Designing a minibinder against RuvC

The target is the crossover junction endodeoxyribonuclease RuvC from the Parcubacteria group, a member of an enzyme family that cuts Holliday junctions. Its site combines an exposed strand edge with neighboring helices and loops.

Target sequence: MKIVGIDPGTNRIGYASLVGDRHRITLIRAATITIPSGKPPIERVRAIADALTERLRADRPDVVAVEKIFFSNNAKTAIAVAEARGIILLTASRAVRSIWEYAPNEVKIAITGSGNAAKSQVRRMIELTLPGARMPRGDDAIDAIAIALTGIFAPRRP

The starting binder, 65 residues long: MKRKTSDGEYEYTYYSDNGYYRITEYNYGPPPEVDLSDDIADILALSPESSPARRYLLQRYREQQ

This is the structural model for those sequences.
């Protein structure tokens, strides 16, 4: 199975491409997509769609795994995040038949067995799961790797 | 535009033609064979028996033996 994990965001989006199954997993690509601040909202939405379309055409995954966003603290931030999530899901839906969504605690459970795991524990388990792969410097890309691994360990079947 | 790290071609950053986004990218070759023997203590300490990743890693370790 070829799977892409996406860590959603408004200005920073994590992306990771993996190939494998529960017997052997290979990391192919990781990336952070950055949209500069201060762009008009319509240009930000277009940039997200263009960048993801390009990546998904290159990788041609069977599945896209996306982390669910749970937010309630700031209405302005929540609107921008919901807009980014909507365009990410739309863009993915045009590239693949299967989109799997995971809550943040489900990702932690799949990687460490604990929904309350510290970020350092999650990262260490990822490093062990992908031996010889130097981790990206950006947290967004590492989080996308975790989301893609979650798709392998906890597949969402219709 | 691409940017090399001190480790050669590990990290690339390039800009879209319209300047509206940039991508910092990491491309990986085939995974090397690695010996998990030094990592077994970490695996057991970091995860319970029910962890899917722990089961995967322990199976990989057994296959190496």
């Amino acid at each position: 199975m070829k799977i892409v994990g996406i860590d959603p965001g408004t200005n920073r989006i994590g992306y990771a491409s993996l190939v494998g199954d529960r017997h052997r997993i290979t990391l192919i690509r990781a990336a952070t997509i950055t949209i500069p601040s201060g762009k008009p909202p319509i240009e930000r939405v277009r940039a997200i769609a263009d960048a993801l379309t390009e990546r998904l055409r290159a990788d041609r995954p069977d599945v896209v795994a996306v982390e669910k966003i749970f937010f309630s603290n700031n209405a302005k931030t929540a609107i921008a995040v919901a807009e980014a999530r909507g365009i990410i899901l739309l863009t993915a839906s045009r590239a693949v038949r299967s989109i799997w969504e995971y809550a943040p605690n489900e990702v932690k459970i799949a990687i460490t067995g604990s929904g309350n795991a510290a970020k350092s524990q999650v990262r260490r388990m990822i490093e062990l799961t992908l031996p010889g792969a130097r981790m990206p410097r950006g947290d967004d890309a590492i989080d996308a790797i975790a989301i893609a691994l979650t798709g392998i360990f906890a597949p969402r079947r219709p | 535009m691409k940017r090399k790290t001190s480790d050669g071609e590990y990290e690339y950053t390039y800009y879209s033609d319209n300047g509206y986004y940039r991508i910092t990218e990491y491309n990986y070759g085939p995974p090397p064979e690695v010996d998990l023997s030094d990592d077994i203590a970490d695996i057991l300490a970091l995860s319970p028996e029910s962890s899917p990743a722990r089961r995967y890693l322990l199976q990989r370790y057994r296959e190496q033996q």

Every structure and binding outcome here comes from computation, and nothing has been measured. Each variant is compared with its parent, the best design so far. Residues belong to the binder unless labeled as the target's.

The first variant has L to K at position 46 and A to M at position 53, which seem to diminish predicted affinity. L46, in the first helix, packs against target R124 and M125. Lysine gives this up, plausibly because its charge suits neither neighbor. M53, in the second helix, newly reaches target M125, but the pair still loses.

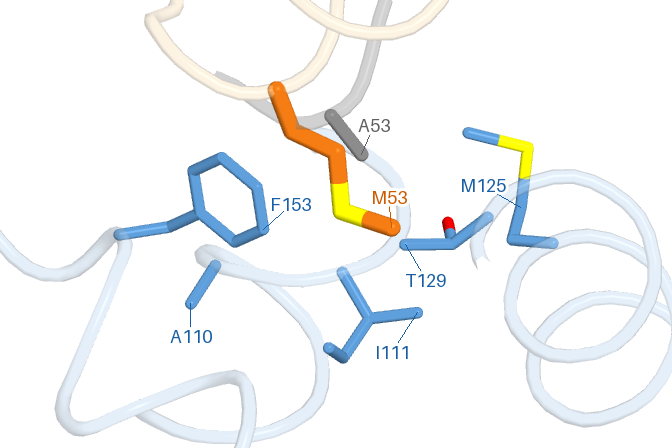
A to M at position 53 near target I111, M125 and F153, with the old side chain gray, the new one orange and target residues blue. The close-ups each come from a single predicted structure, whose polar contacts are dashed; the text counts only contacts that most of the models share.

For the variant with Y to W at position 26 and Y to L at position 28, predicted affinity holds roughly steady. Both lie in the third strand, which pairs with the target's strand edge. Tryptophan keeps the backbone bond to target A30 and covers more surface. Leucine loses contact with target I28 and A133 but bonds to target R134 through its backbone. Gains and losses may cancel, and the parent stays.

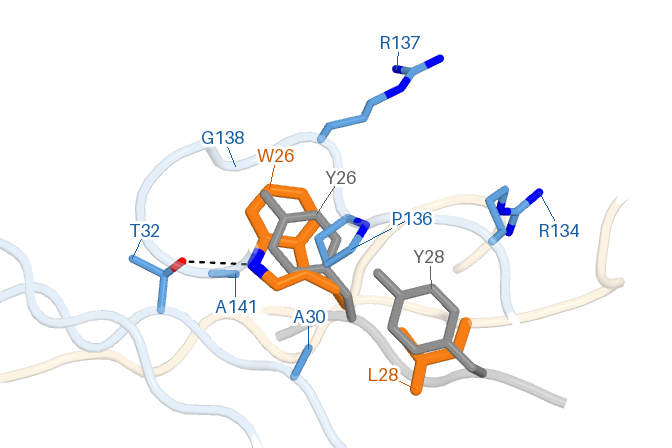
Y to W at position 26 and Y to L at position 28 near target A30, R134 and P136, with the old binder overlaid on the new pose.

With I to V at position 23 and Y to R at position 56, predicted affinity relative to the parent falls sharply. No reliable complex emerges. In the parent, I23 rests against target I33 and R55, while Y56 lies among target residues 22 to 25, T129 and F153. Valine offers less surface, and arginine might be repelled by target R22 and R24.

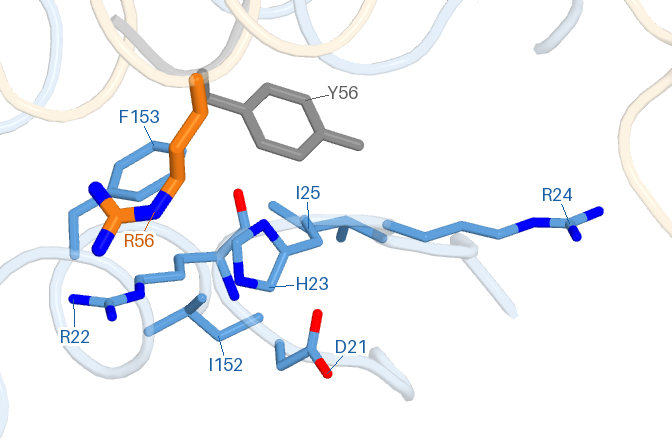
Y to R at position 56 near target R22, R24, I25 and F153.

What happens with R to K at position 22 and N to D at position 27 is that predicted binding stays about level. Lysine preserves the backbone bond and packing with target T34. Aspartate turns a hydrogen bond with target R29 into a salt bridge, without evident benefit, so neither substitution is kept.

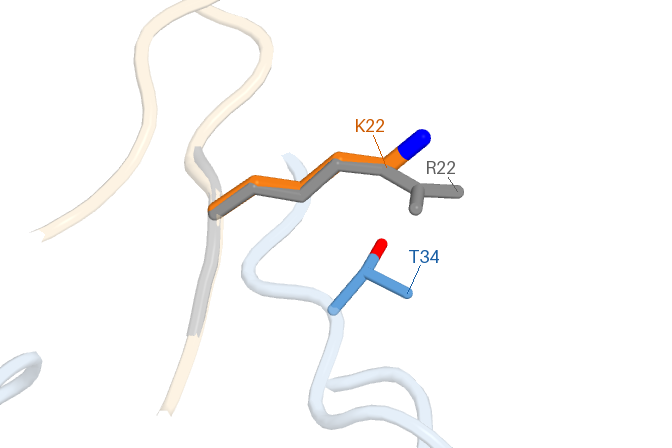
R to K at position 22 beside target T34.

R to Q at position 22 and Y to F at position 28 bring a predicted loss in complex formation. Glutamine keeps the backbone bond to target T34 but not the packing. Phenylalanine, lacking a hydroxyl, loses the hydrogen bond to the backbone of target R134, and the strand pairing with target I28 also goes. Either substitution could be responsible.

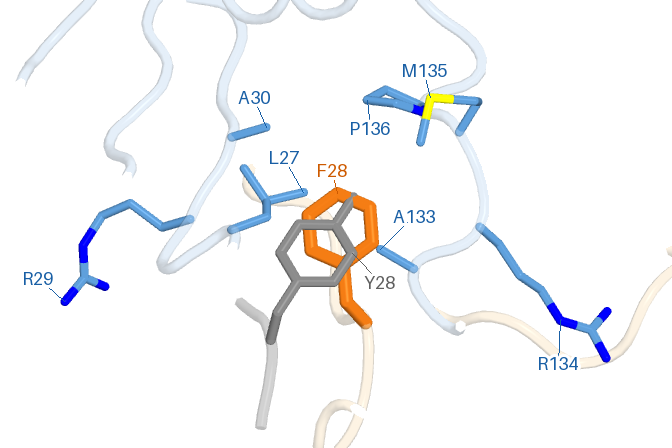
Y to F at position 28 near target L27, A133, R134 and P136.

Once Y to N at position 26 and Y to L at position 56 are in the sequence, expected affinity is lower. The binder's placement becomes uncertain. Small, polar asparagine may cover target P136 poorly, and leucine may not fill the broad site that Y56 occupies.

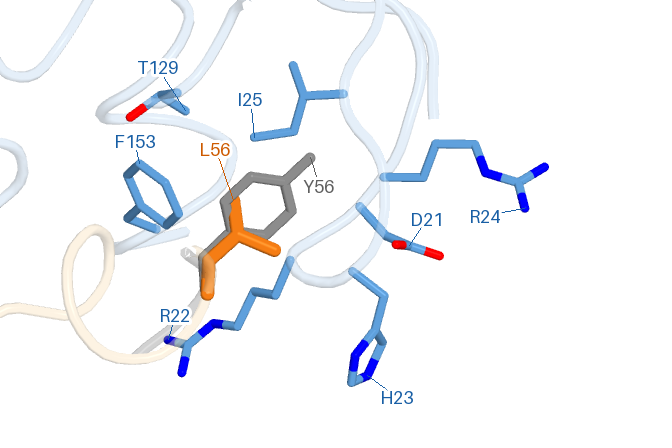
Y to L at position 56 near target H23, I25, T129 and F153.

R to Y at position 22 with L to G at position 57 seems to weaken modelled binding. Tyrosine keeps both interactions with target T34, whereas glycine loses the packing on target L128. Glycine also tends to destabilize helices, making it the likelier cause.

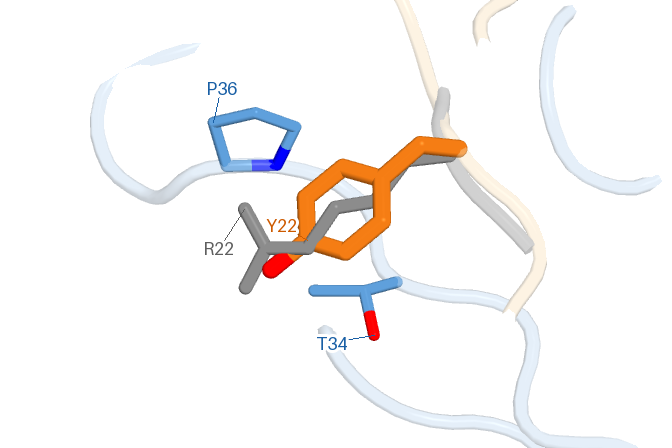
R to Y at position 22 near target T34 and P36.

For the variant with R to K at position 22 and L to I at position 57, computed affinity is about the same. Lysine again preserves the contacts with target T34. Isoleucine still covers target L128 and also touches target T129, suggesting that either hydrophobic residue serves. The parent is retained.

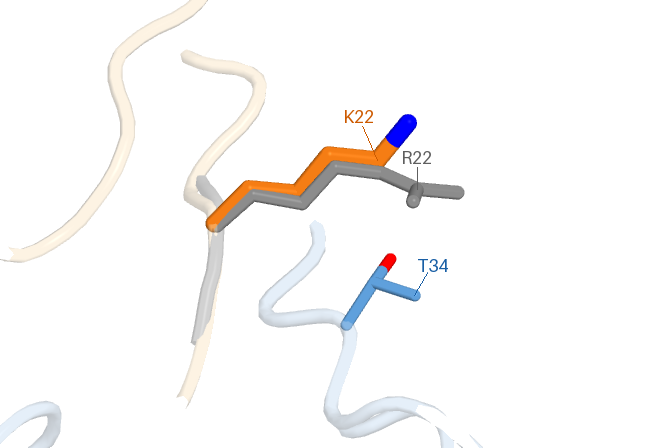
R to K at position 22 next to target T34.

With L to F at position 46 and L to K at position 57, predicted affinity falls below the parent's. The model cannot place this binder with confidence. The two leucines ordinarily cover target R124, M125 and L128. An aromatic ring may fit poorly there, and lysine brings charge to a hydrophobic contact.

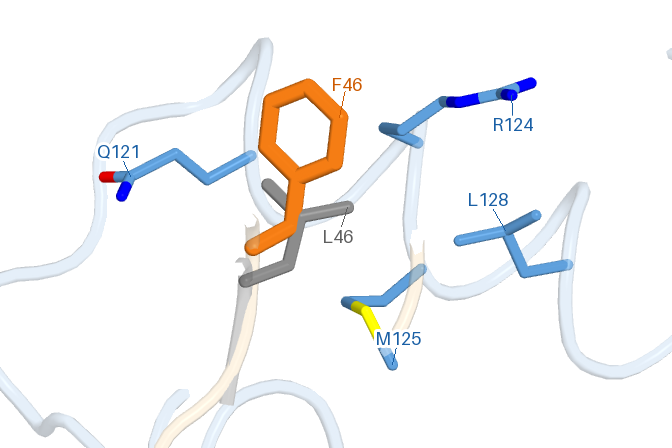
L to F at position 46 near target Q121, R124, M125 and L128.

When we make E to R at position 9 and Y to I at position 26, predicted binding goes up. E9, in a loop, has no lasting contact, whereas arginine hydrogen-bonds to the backbone of target G132. Isoleucine loses tyrosine's bond to target R137 but keeps the pairing with target A30 and the packing on target P136, and its branched side chain suits a strand. Either may help, and both enter the new parent.

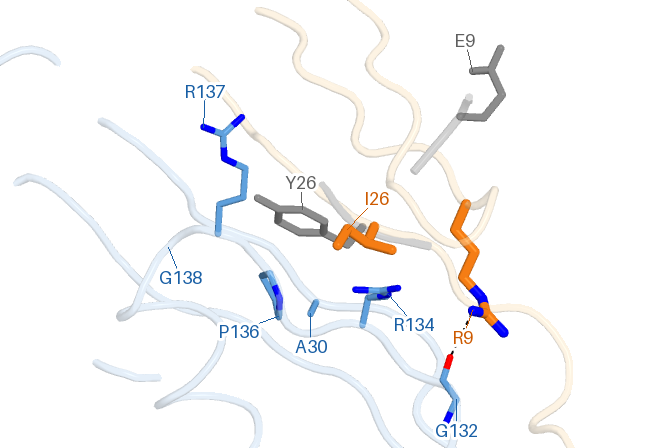
Y to I at position 26 and E to R at position 9 near target A30, G132 and P136.

For N to H at position 18 and I to Y at position 43, the predicted consequence is a loss of binding. Loop position 18 makes no steady contact either way. I43, in the first helix, grazes target M125 and L128, and tyrosine loses even that. Nearby L46 and S47 also lose contacts, so the larger ring may disturb how this helix sits.

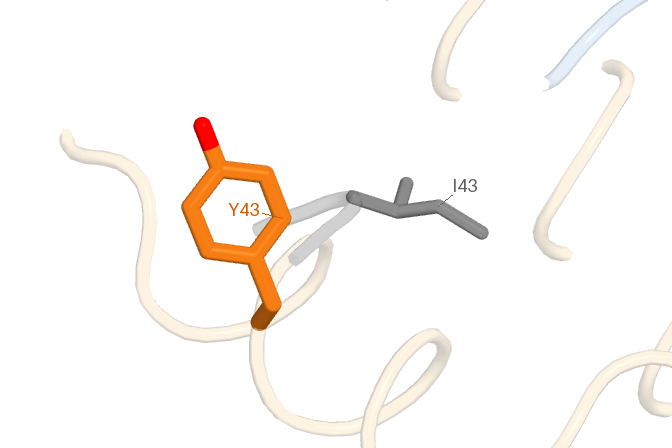
I to Y at position 43, with the old binder overlaid on the new pose and no target residue near enough to draw.

Once E to Q at position 11 and Y to N at position 20 are in place, modelled affinity is lower. Position 11, in the second strand, only brushes target R137 before and after. At loop position 20, asparagine drops faint contacts with target E43 and R46. Farther off, S47 lets go of target T112. These small changes do not clearly explain the result.

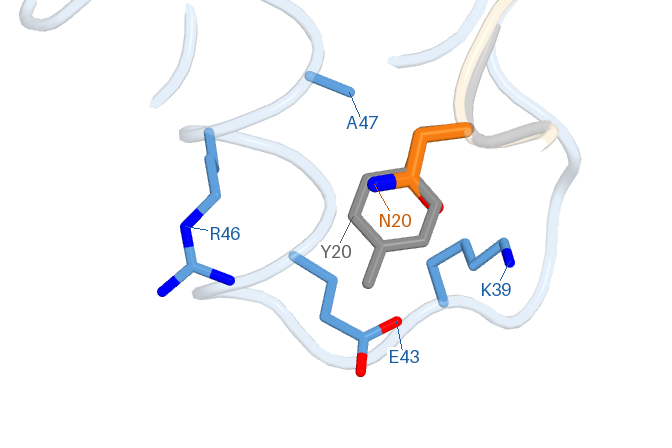
Y to N at position 20 near target K39, E43, R46 and A47.

E to D at position 49 and R to I at position 55 seem to reduce predicted affinity. The shorter aspartate no longer reaches target G113 from the loop between the helices, and S47 loses its bond to target T112. Position 55, in the second helix, has no stable target contact in either form, so any effect there is probably indirect.

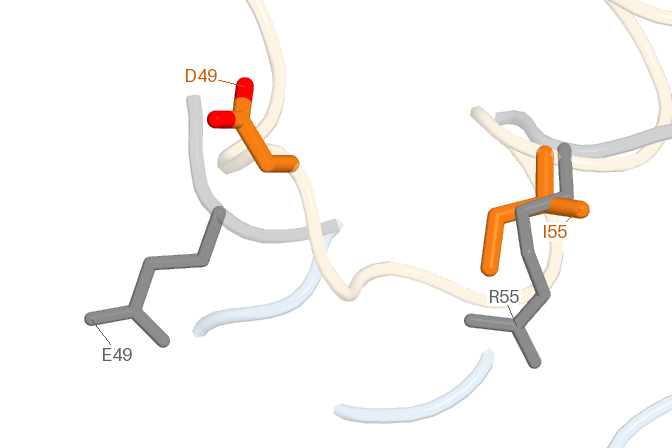
E to D at position 49 and R to I at position 55, with the old binder overlaid on the new pose and no target residue within drawing range.

For the variant with D to E at position 42 and P to K at position 48, predicted affinity improves. In the parent, D42 of the first helix only skims target R124. The longer glutamate forms a salt bridge with it and also packs against target L128. Loop residue P48 hardly meets target T112, while lysine makes a backbone hydrogen bond to it and lies against target G113 and S114. Unlike proline, lysine has a backbone NH, which may permit that bond. Both substitutions are carried forward.

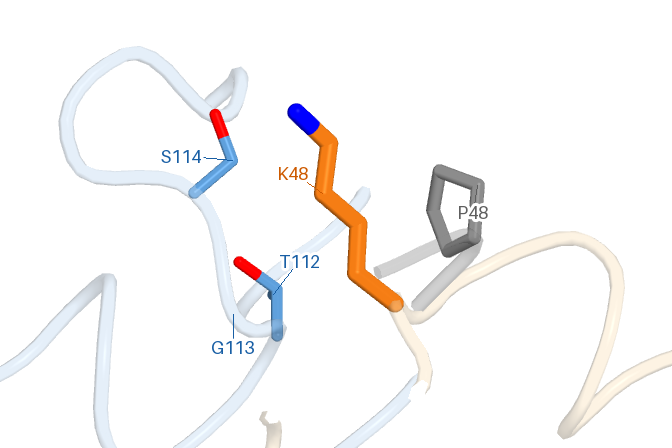
P to K at position 48 near target T112, G113 and S114.

With D to P at position 35 and S to A at position 51, computed affinity relative to the parent drops. Both are loop positions. Alanine still touches target T112 but loses serine's hydrogen bond to the backbone of target I111. Position 35 has no regular contact, though proline may reshape its loop, since V34 leaves target P131.

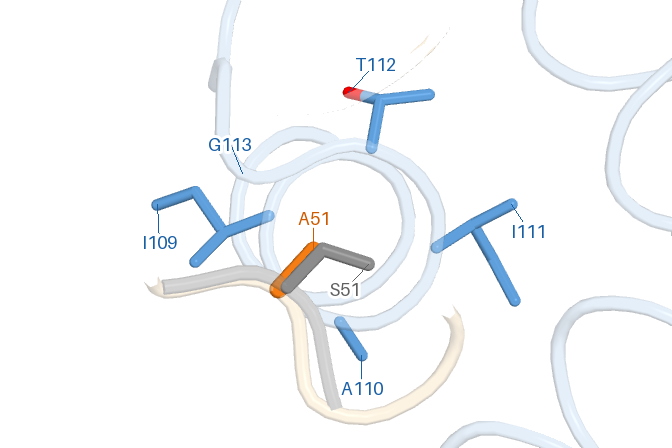
S to A at position 51 near target I111 and T112.

On making E to T at position 25 and Y to V at position 28, predicted binding goes down steeply. Threonine cannot form glutamate's salt bridges with target R29 and R55. Valine keeps the pairing with target I28 but loses contact with target R29, A133 and R134. Both losses fall on the third strand and may add up.

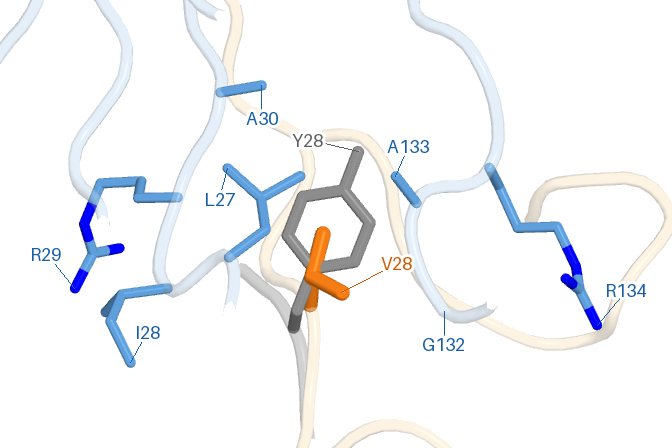
Y to V at position 28 near target L27, I28, A133 and R134.

The best design therefore carries R9, I26, E42 and K48. Its modelled interface is confident, and it is predicted to bind far better than the starting design.

Final sequence: MKRKTSDGRYEYTYYSDNGYYRITEINYGPPPEVDLSDDIAEILALSKESSPARRYLLQRYREQQ

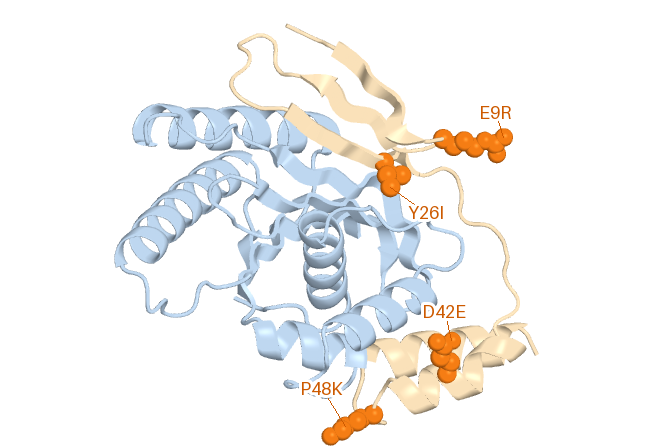
The final complex, with the target pale blue, the binder pale orange and side chains that differ from the start as orange spheres.

Because substitutions come in pairs, lessons about single positions remain inferences. The predictions favor a strand at positions 22 to 28 that pairs with the target's backbone from I28 to T34. Along it they favor arginine or lysine at 22, isoleucine at 23, glutamate at 25 between target R29 and R55, and a hydrophobic residue at 26 against target P136. Tyrosine suits 28, although leucine is tolerated alongside W26.

On the helical side, they favor I43, L46 and leucine or isoleucine at 57 over target M125 and L128, with Y56 beside target I25 and F153. E42 meets the charge of target R124, while K48 and S51 bond to the target's backbone at T112 and I111. The predictions argue against removing the acid at 25, the ring at 56 or the hydroxyl at 51, and against placing lysine at 46 or 57, glycine at 57, or aromatic rings at 43 or 46.